Student: The target is a YgiT-type zinc finger domain-containing protein, with this sequence: MTEKANKAMTPFELCPVCGGDVIEKEVEKLILGGNNTAVVHVNAEVCTHCGERLYSKKTITLFEHIRSRLTTGDVAGFLPMGQTYKVAG

The starting minibinder is: SMKELMALIQELVNTLLEGGISKKKVEKVGELAIEALKGNPNPLIKEFFKVADKIKSPKLRERAKELRLRIIKHIFPEYFDGNN

In silico complex, binder last:
Amino acid sequence: MTEKANKAMTPFELCPVCGGDVIEKEVEKLILGGNNTAVVHVNAEVCTHCGERLYSKKTITLFEHIRSRLTTGDVAGFLPMGQTYKVAG
Amino acid sequence: SMKELMALIQELVNTLLEGGISKKKVEKVGELAIEALKGNPNPLIKEFFKVADKIKSPKLRERAKELRLRIIKHIFPEYFDGNN
Repeated sequence: MTEKANKAMTPFELCPVCGGDVIEKEVEKLILGGNNTAVVHVNAEVCTHCGERLYSKKTITLFEHIRSRLTTGDVAGFLPMGQTYKVAG
Repeated sequence: SMKELMALIQELVNTLLEGGISKKKVEKVGELAIEALKGNPNPLIKEFFKVADKIKSPKLRERAKELRLRIIKHIFPEYFDGNN
């Protein structure tokens, strides 16, 4: 067992939505703020039955920090991935 | 708030009773909802799903599931992403 296996990511042994089994896996999370979107890879506990994702407190804090930066237009250190276009109406 | 949490627990209790669950089992679920405040939600989750499967009314069963999840999110909000 690893250090992460000895310290659970969340207090949930079962999915709080459906009661199904959860497994730890890496997921892609899209975070939106202002006119920006960021993609971040994080570990989550994912329900094998309904797909609900659970994150550690540290990971949720990271999401809120990234969202705050995006909202103010601060993307220093992020790698550009592409362009977003507003369709003129 | 603690007032909001107790109201949710009372509504869950009432919904389970209306769904035909015995008073003894409903009291156990309510006690486990209060015990989750100590940091372990798992007895509540386990007991709830044993009980909820016995509710014949789909409407009441789904209402009970919603109330239970709201209780869990109220106690453990730091594990759920509220925006995405």

Tutor: All the structures and binding effects we discuss are inferred by computation, not observed.

Student: The first design changes R to Q at position 68 and G to K at position 82. R68, in helix 4, hydrogen-bonds to the backbone of target P16 and V17, while loop residue G82 has no steady contact. Does the binder gain or lose affinity?

Tutor: It is predicted to gain affinity, so this becomes the best design so far. Q68 only grazes target P16, and K82 grazes target E64. Binder N42 adds a hydrogen bond to the backbone of target L14, F49 gains contact with target P16, and D81 no longer sits near the like charge of target E64. These adjustments may explain the gain, but neither mutation can be credited alone.

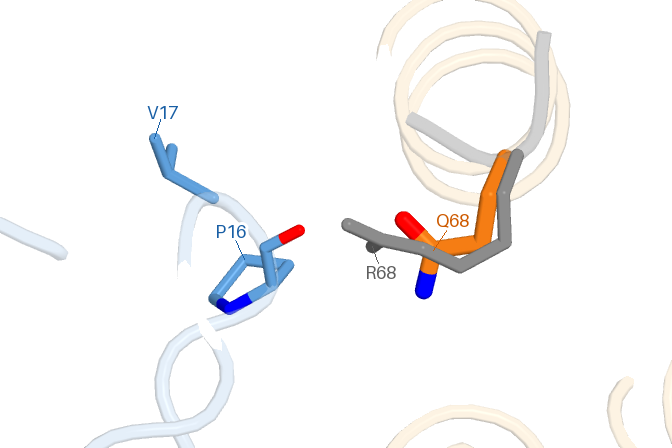
R to Q at position 68 beside target P16 and V17, with the old side chain gray, the new one orange and target residues blue. The close-ups each come from a single predicted structure, whose polar contacts are dashed; only those that persist from model to model count as bonds in the text.

Student: With both carried forward, consider I to K at position 72. This helix 4 isoleucine rests on target F12 and P16. How does that stack up against the best design so far?

Tutor: Far behind it in predicted binding, and no reliable bound arrangement emerges. Lysine probably brings a charge into a nonpolar contact, where it gives up water without finding a partner.

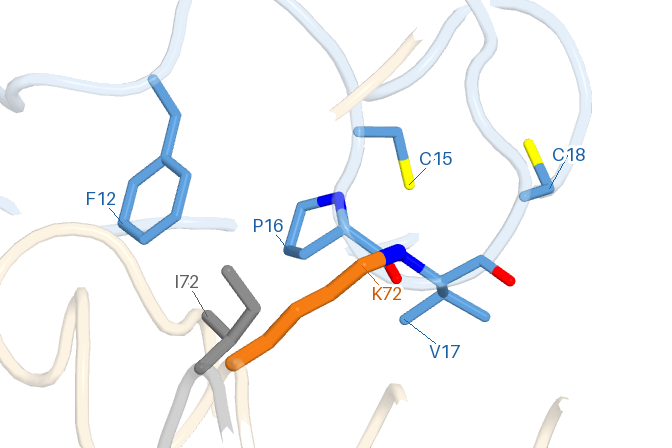
I to K at position 72, overlaid on the earlier pose, with target F12, P16 and V17.

Student: P41, in helix 3, lies against target P11 and F12. With P to L at position 41, would the complex be more or less stable?

Tutor: About equally stable in the prediction, so proline stays. Leucine touches the same residues, suggesting that either nonpolar side chain serves. Binder F76 loses its contacts with that pair, and N42 its bond to target L14, at no evident net cost.

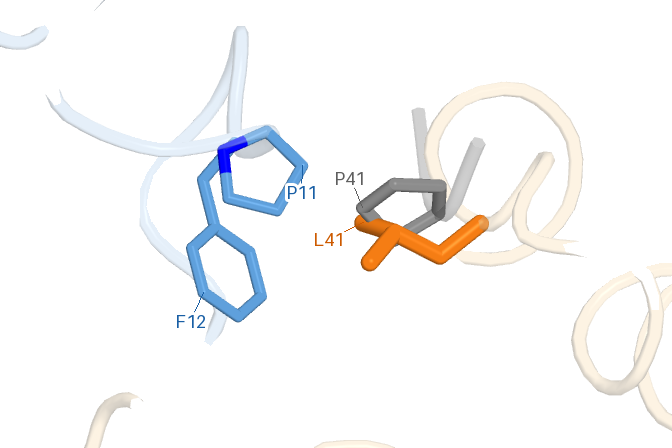
P to L at position 41, with target P11 and F12.

Student: Take F to W at position 49 with Y to Q at position 79. F49, in helix 3, covers target P16 through G19, and loop residue Y79 touches target T10, P11, F12, S56 and K57. Is it true that this would impair recognition?

Tutor: True, predicted recognition is worse, and the binder's placement becomes uncertain. Tryptophan may crowd the target loop, or glutamine may fail to replace the tyrosine ring. This design cannot separate the two.

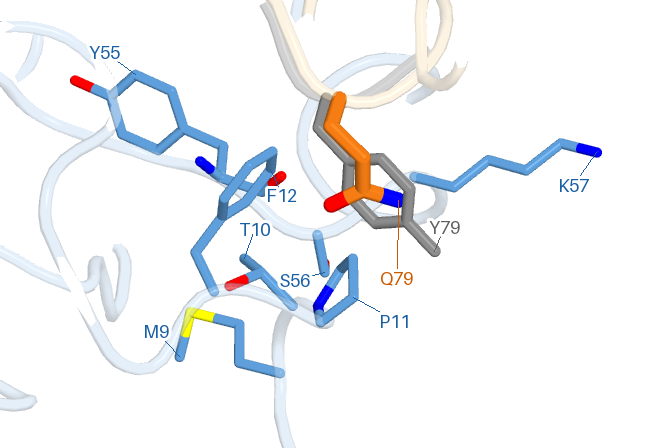
Y to Q at position 79, with target T10, P11, F12, S56 and K57.

Student: Does Y to E at position 79, changing only that tyrosine, gain or lose affinity?

Tutor: It loses predicted affinity, with no dependable complex to inspect. Glutamate could in principle pair with target K57, but it lacks the broad ring that seems to span the target's T10 to F12 stretch and S56.

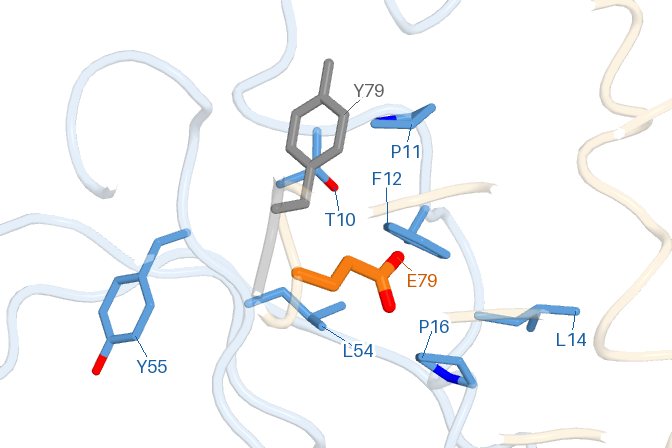
Y to E at position 79, overlaid on the earlier pose, with target T10, P11, F12 and Y55.

Student: Binder G39 sits in a loop and just brushes target P11. Where does G to N at position 39 stand against the best design so far?

Tutor: Behind it in modelled binding, and the docking is unresolved. So faint a contact explains little. Glycine may allow a backbone turn that other residues make less easily.

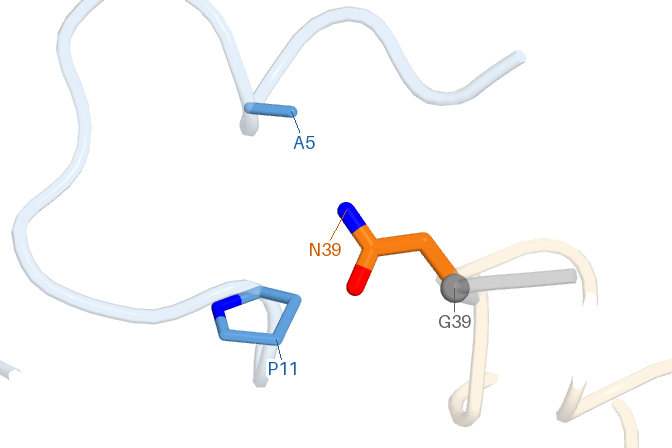
G to N at position 39, with target A5 and P11.

Student: Would G to L at position 39, at that same spot by target P11, make the complex more or less stable?

Tutor: Less stable, as computed, again without a trustworthy placement. Both a polar and a nonpolar replacement fall behind, which suggests that glycine's small size or flexibility is what matters.

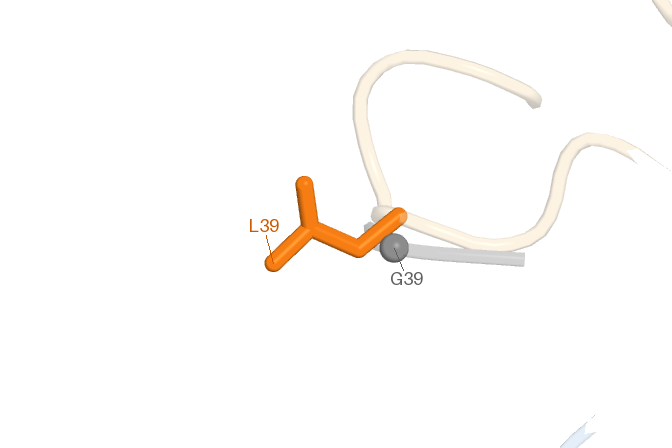
G to L at position 39, with no target residue near enough to draw.

Student: Y to A at position 79 trims the side chain touching target P11, F12 and K57 to a methyl group. Would recognition be impaired?

Tutor: Yes, it is expected to suffer, and no clear binding geometry appears. Alanine adds no charge, so lost packing surface is the simplest explanation.

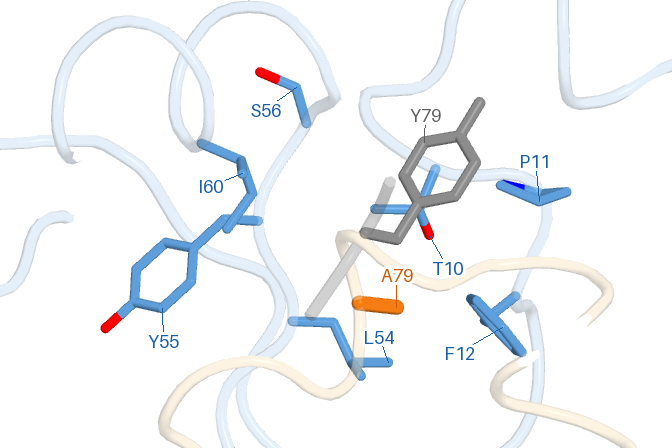
Y to A at position 79, overlaid on the earlier pose, with target T10, P11, F12 and S56.

Student: Binder Q68 makes only glancing contact with target P16. Does Q to I at position 68 gain or lose affinity?

Tutor: Neither; predicted affinity is about unchanged, and glutamine stays. Isoleucine also just skims P16, so its extra nonpolar surface probably finds little to bury itself against.

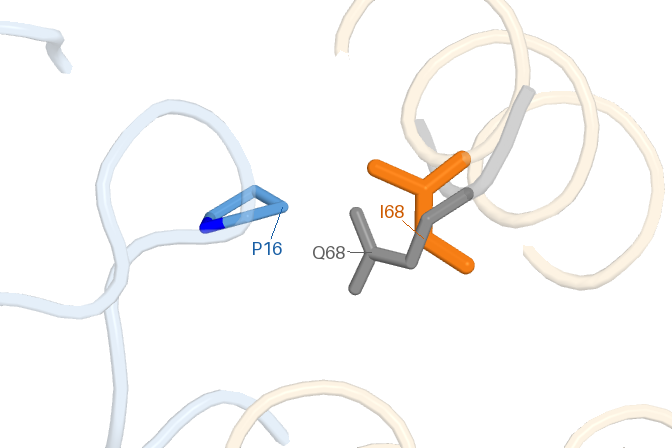
Q to I at position 68, with target P16.

Student: Y to W at position 79 enlarges the ring that lies between target F12 and K57. How does it compare with the best design so far?

Tutor: It falls behind in predicted binding, and its contacts cannot be assigned with confidence. Being aromatic is apparently not enough. Tryptophan has a different shape and no hydroxyl, and either could matter.

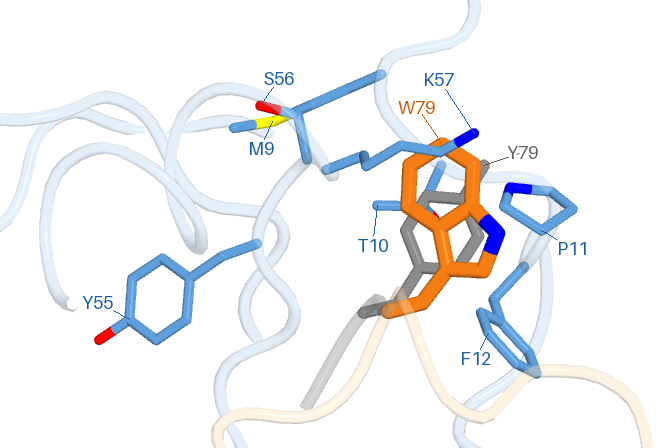
Y to W at position 79, with target T10, P11, F12, S56 and K57.

Student: Now pair N to I at position 42 with F to H at position 49, both in helix 3. N42 hydrogen-bonds to the backbone of target P11, E13 and L14, and F49 lies along target P16 through G19. Is the complex more or less stable?

Tutor: Much less stable by prediction, with no settled pose. Isoleucine's side chain cannot form those hydrogen bonds, and histidine is smaller and more polar than phenylalanine. Either or both could be responsible.

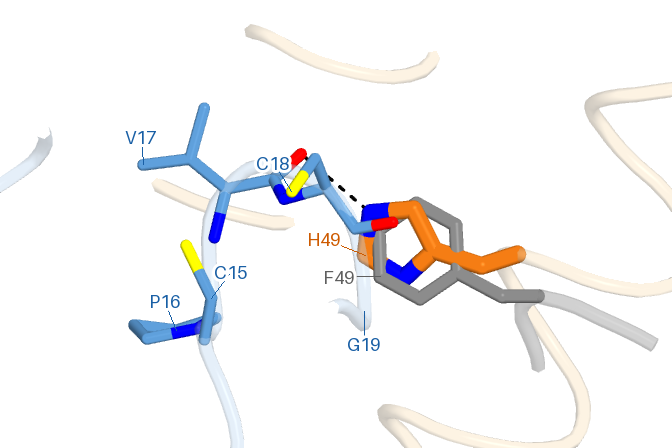
F to H at position 49, with target C15 through G19.

Student: Another design combines K to W at position 46 with Y to F at position 79. K46, in helix 3, leans on target L14, and Y79 meets target T10 to F12, S56 and K57. Is it fair to say recognition would be impaired?

Tutor: Yes, severely in the prediction, which leaves the bound structure in doubt. Tryptophan may be too bulky beside L14, or tyrosine's hydroxyl may matter. Since the mutations come together, we cannot blame the missing hydroxyl alone.

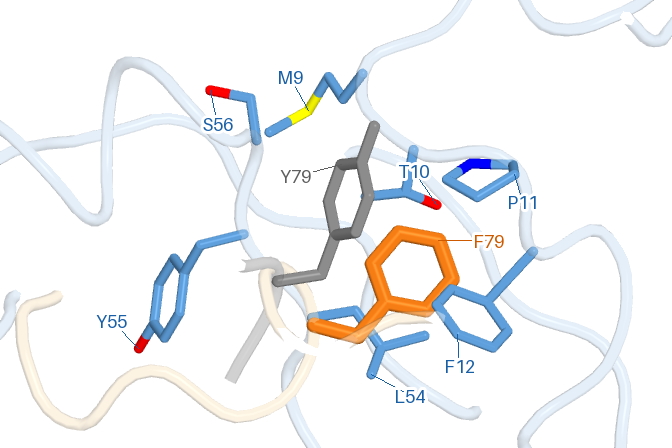
Y to F at position 79, overlaid on the earlier pose, with target T10, P11, F12 and S56.

Student: Binder loop residue D81 forms salt bridges with target K29 and R67. Does D to M at position 81 gain or lose affinity?

Tutor: It gains a great deal of predicted affinity and becomes the best design so far. Methionine gives up the salt bridges and settles against F63 and R67 on the target helix. Binder K82 gains a backbone hydrogen bond to target E64, while F80 loses contact with target P16. Exposed salt bridges often contribute little because water competes for the charges, so covering F63 and the nonpolar part of R67 may be worth more.

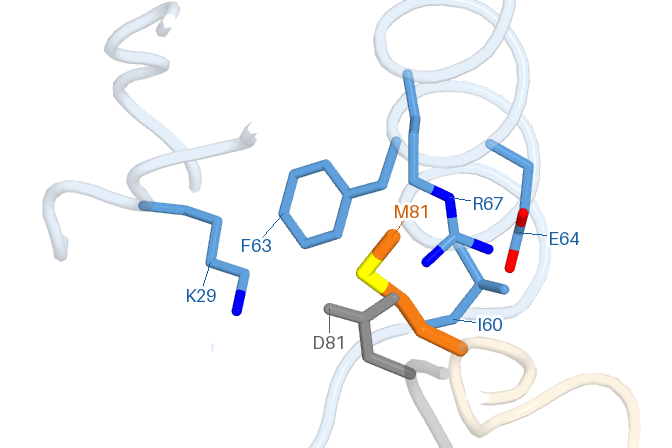
D to M at position 81, with target K29, F63, E64 and R67.

Student: Keeping M81, take F to M at position 76 and F to L at position 80. In that same loop, F76 touches target P11 and F12, and F80 touches target F12 and L54. How does this stack up against the best design so far?

Tutor: Far behind in computed binding, with no convincing fit to the target. Both replacements are hydrophobic, so at least one of these positions probably needs the size or flat face of a ring near F12.

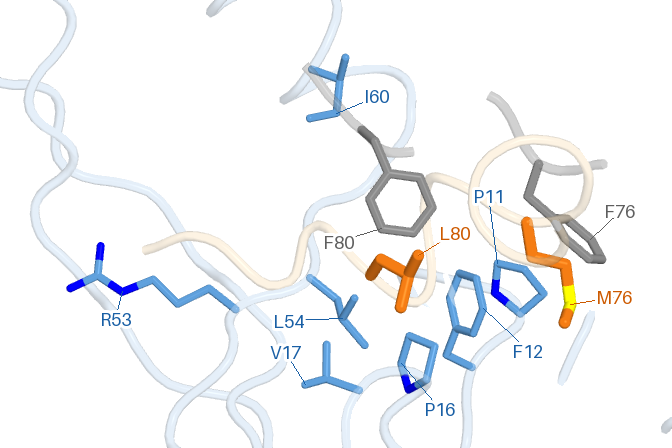
F to M at position 76 and F to L at position 80, overlaid on the earlier pose, with target P11, F12 and L54.

Student: Y to H at position 79 puts a smaller ring where tyrosine meets target P11, F12 and K57. Would the complex be more or less stable?

Tutor: Far less stable, as modelled, and the binder cannot be placed reliably. Glutamate, alanine, tryptophan and histidine each lose as single mutations, which suggests a site closely matched to tyrosine's shape and chemistry.

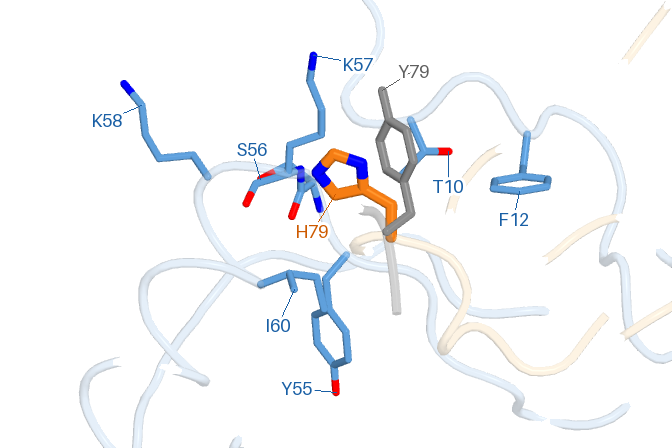
Y to H at position 79, overlaid on the earlier pose, with target T10, F12, S56 and K57.

Student: E35, in binder helix 2, has no lasting contact with the target. Is it true that E to D at position 35 would impair recognition?

Tutor: True, predicted recognition drops sharply. Aspartate makes no steady contact either, so the contacts do not explain it. Aspartate favors helices less than glutamate does and might unsettle the binder's fold.

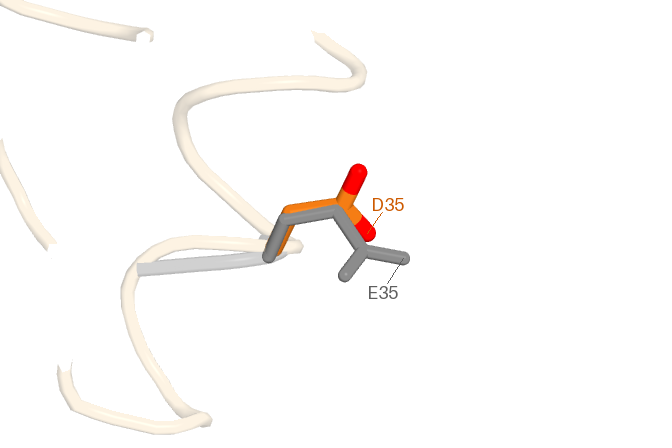
E to D at position 35, with no target residue near enough to draw.

Student: V26, also in helix 2, likewise makes no regular contact with the target. Does V to A at position 26 gain or lose affinity?

Tutor: It gains predicted affinity and is kept. A26 stays off the interface, though binder I45 picks up a contact with target C15. Alanine suits helices and may subtly alter how they pack, but the contacts leave the cause uncertain.

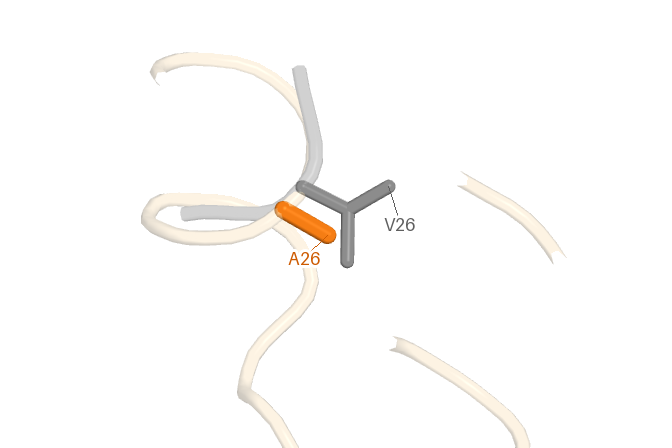
V to A at position 26, with no target residue close enough to show.

Student: Which design is best overall?

Tutor: The one combining V to A at position 26, R to Q at position 68, D to M at position 81 and G to K at position 82. It is predicted to bind far better than the start, with a confidently modelled interface. Its sequence is: SMKELMALIQELVNTLLEGGISKKKAEKVGELAIEALKGNPNPLIKEFFKVADKIKSPKLRERAKELQLRIIKHIFPEYFMKNN

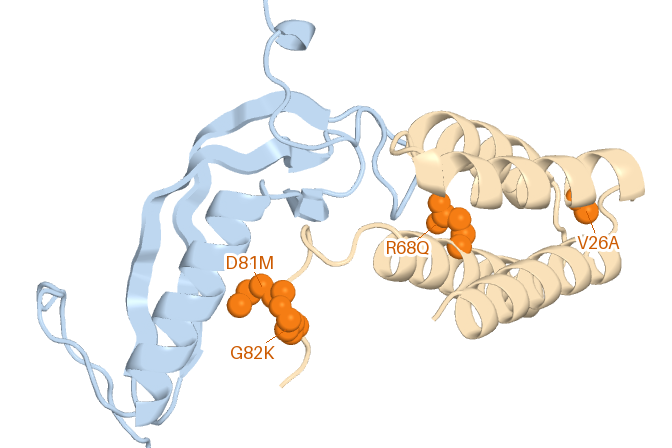
The whole final complex, with the target pale blue, the binder pale orange and side chains that differ from the start as orange spheres.

Student: What does this target want from a binder?

Tutor: The predictions favor close nonpolar packing along the target loop from T10 to G19, especially around F12 and P16. Binder P41, I45, F49, L69 and I72 supply it, along with the rings of F76, Y79 and F80, while the amide of N42 hydrogen-bonds to that loop's backbone. Tyrosine is preferred at position 79, and methionine over aspartate at position 81, facing target F63 and R67. The case for keeping binder N42, K46, F49, F76 and F80 is less direct, since each changes only as part of a pair.

Positions 41 and 68 tolerate some variation. At the edge of the interface or beyond it, the predictions favor glycine at 39, glutamate at 35 and alanine at 26. They argue against putting a charged lysine at 72, replacing the tyrosine at 79, swapping both rings at 76 and 80 for nonaromatic chains, and assuming that a conservative mutation outside the interface is harmless.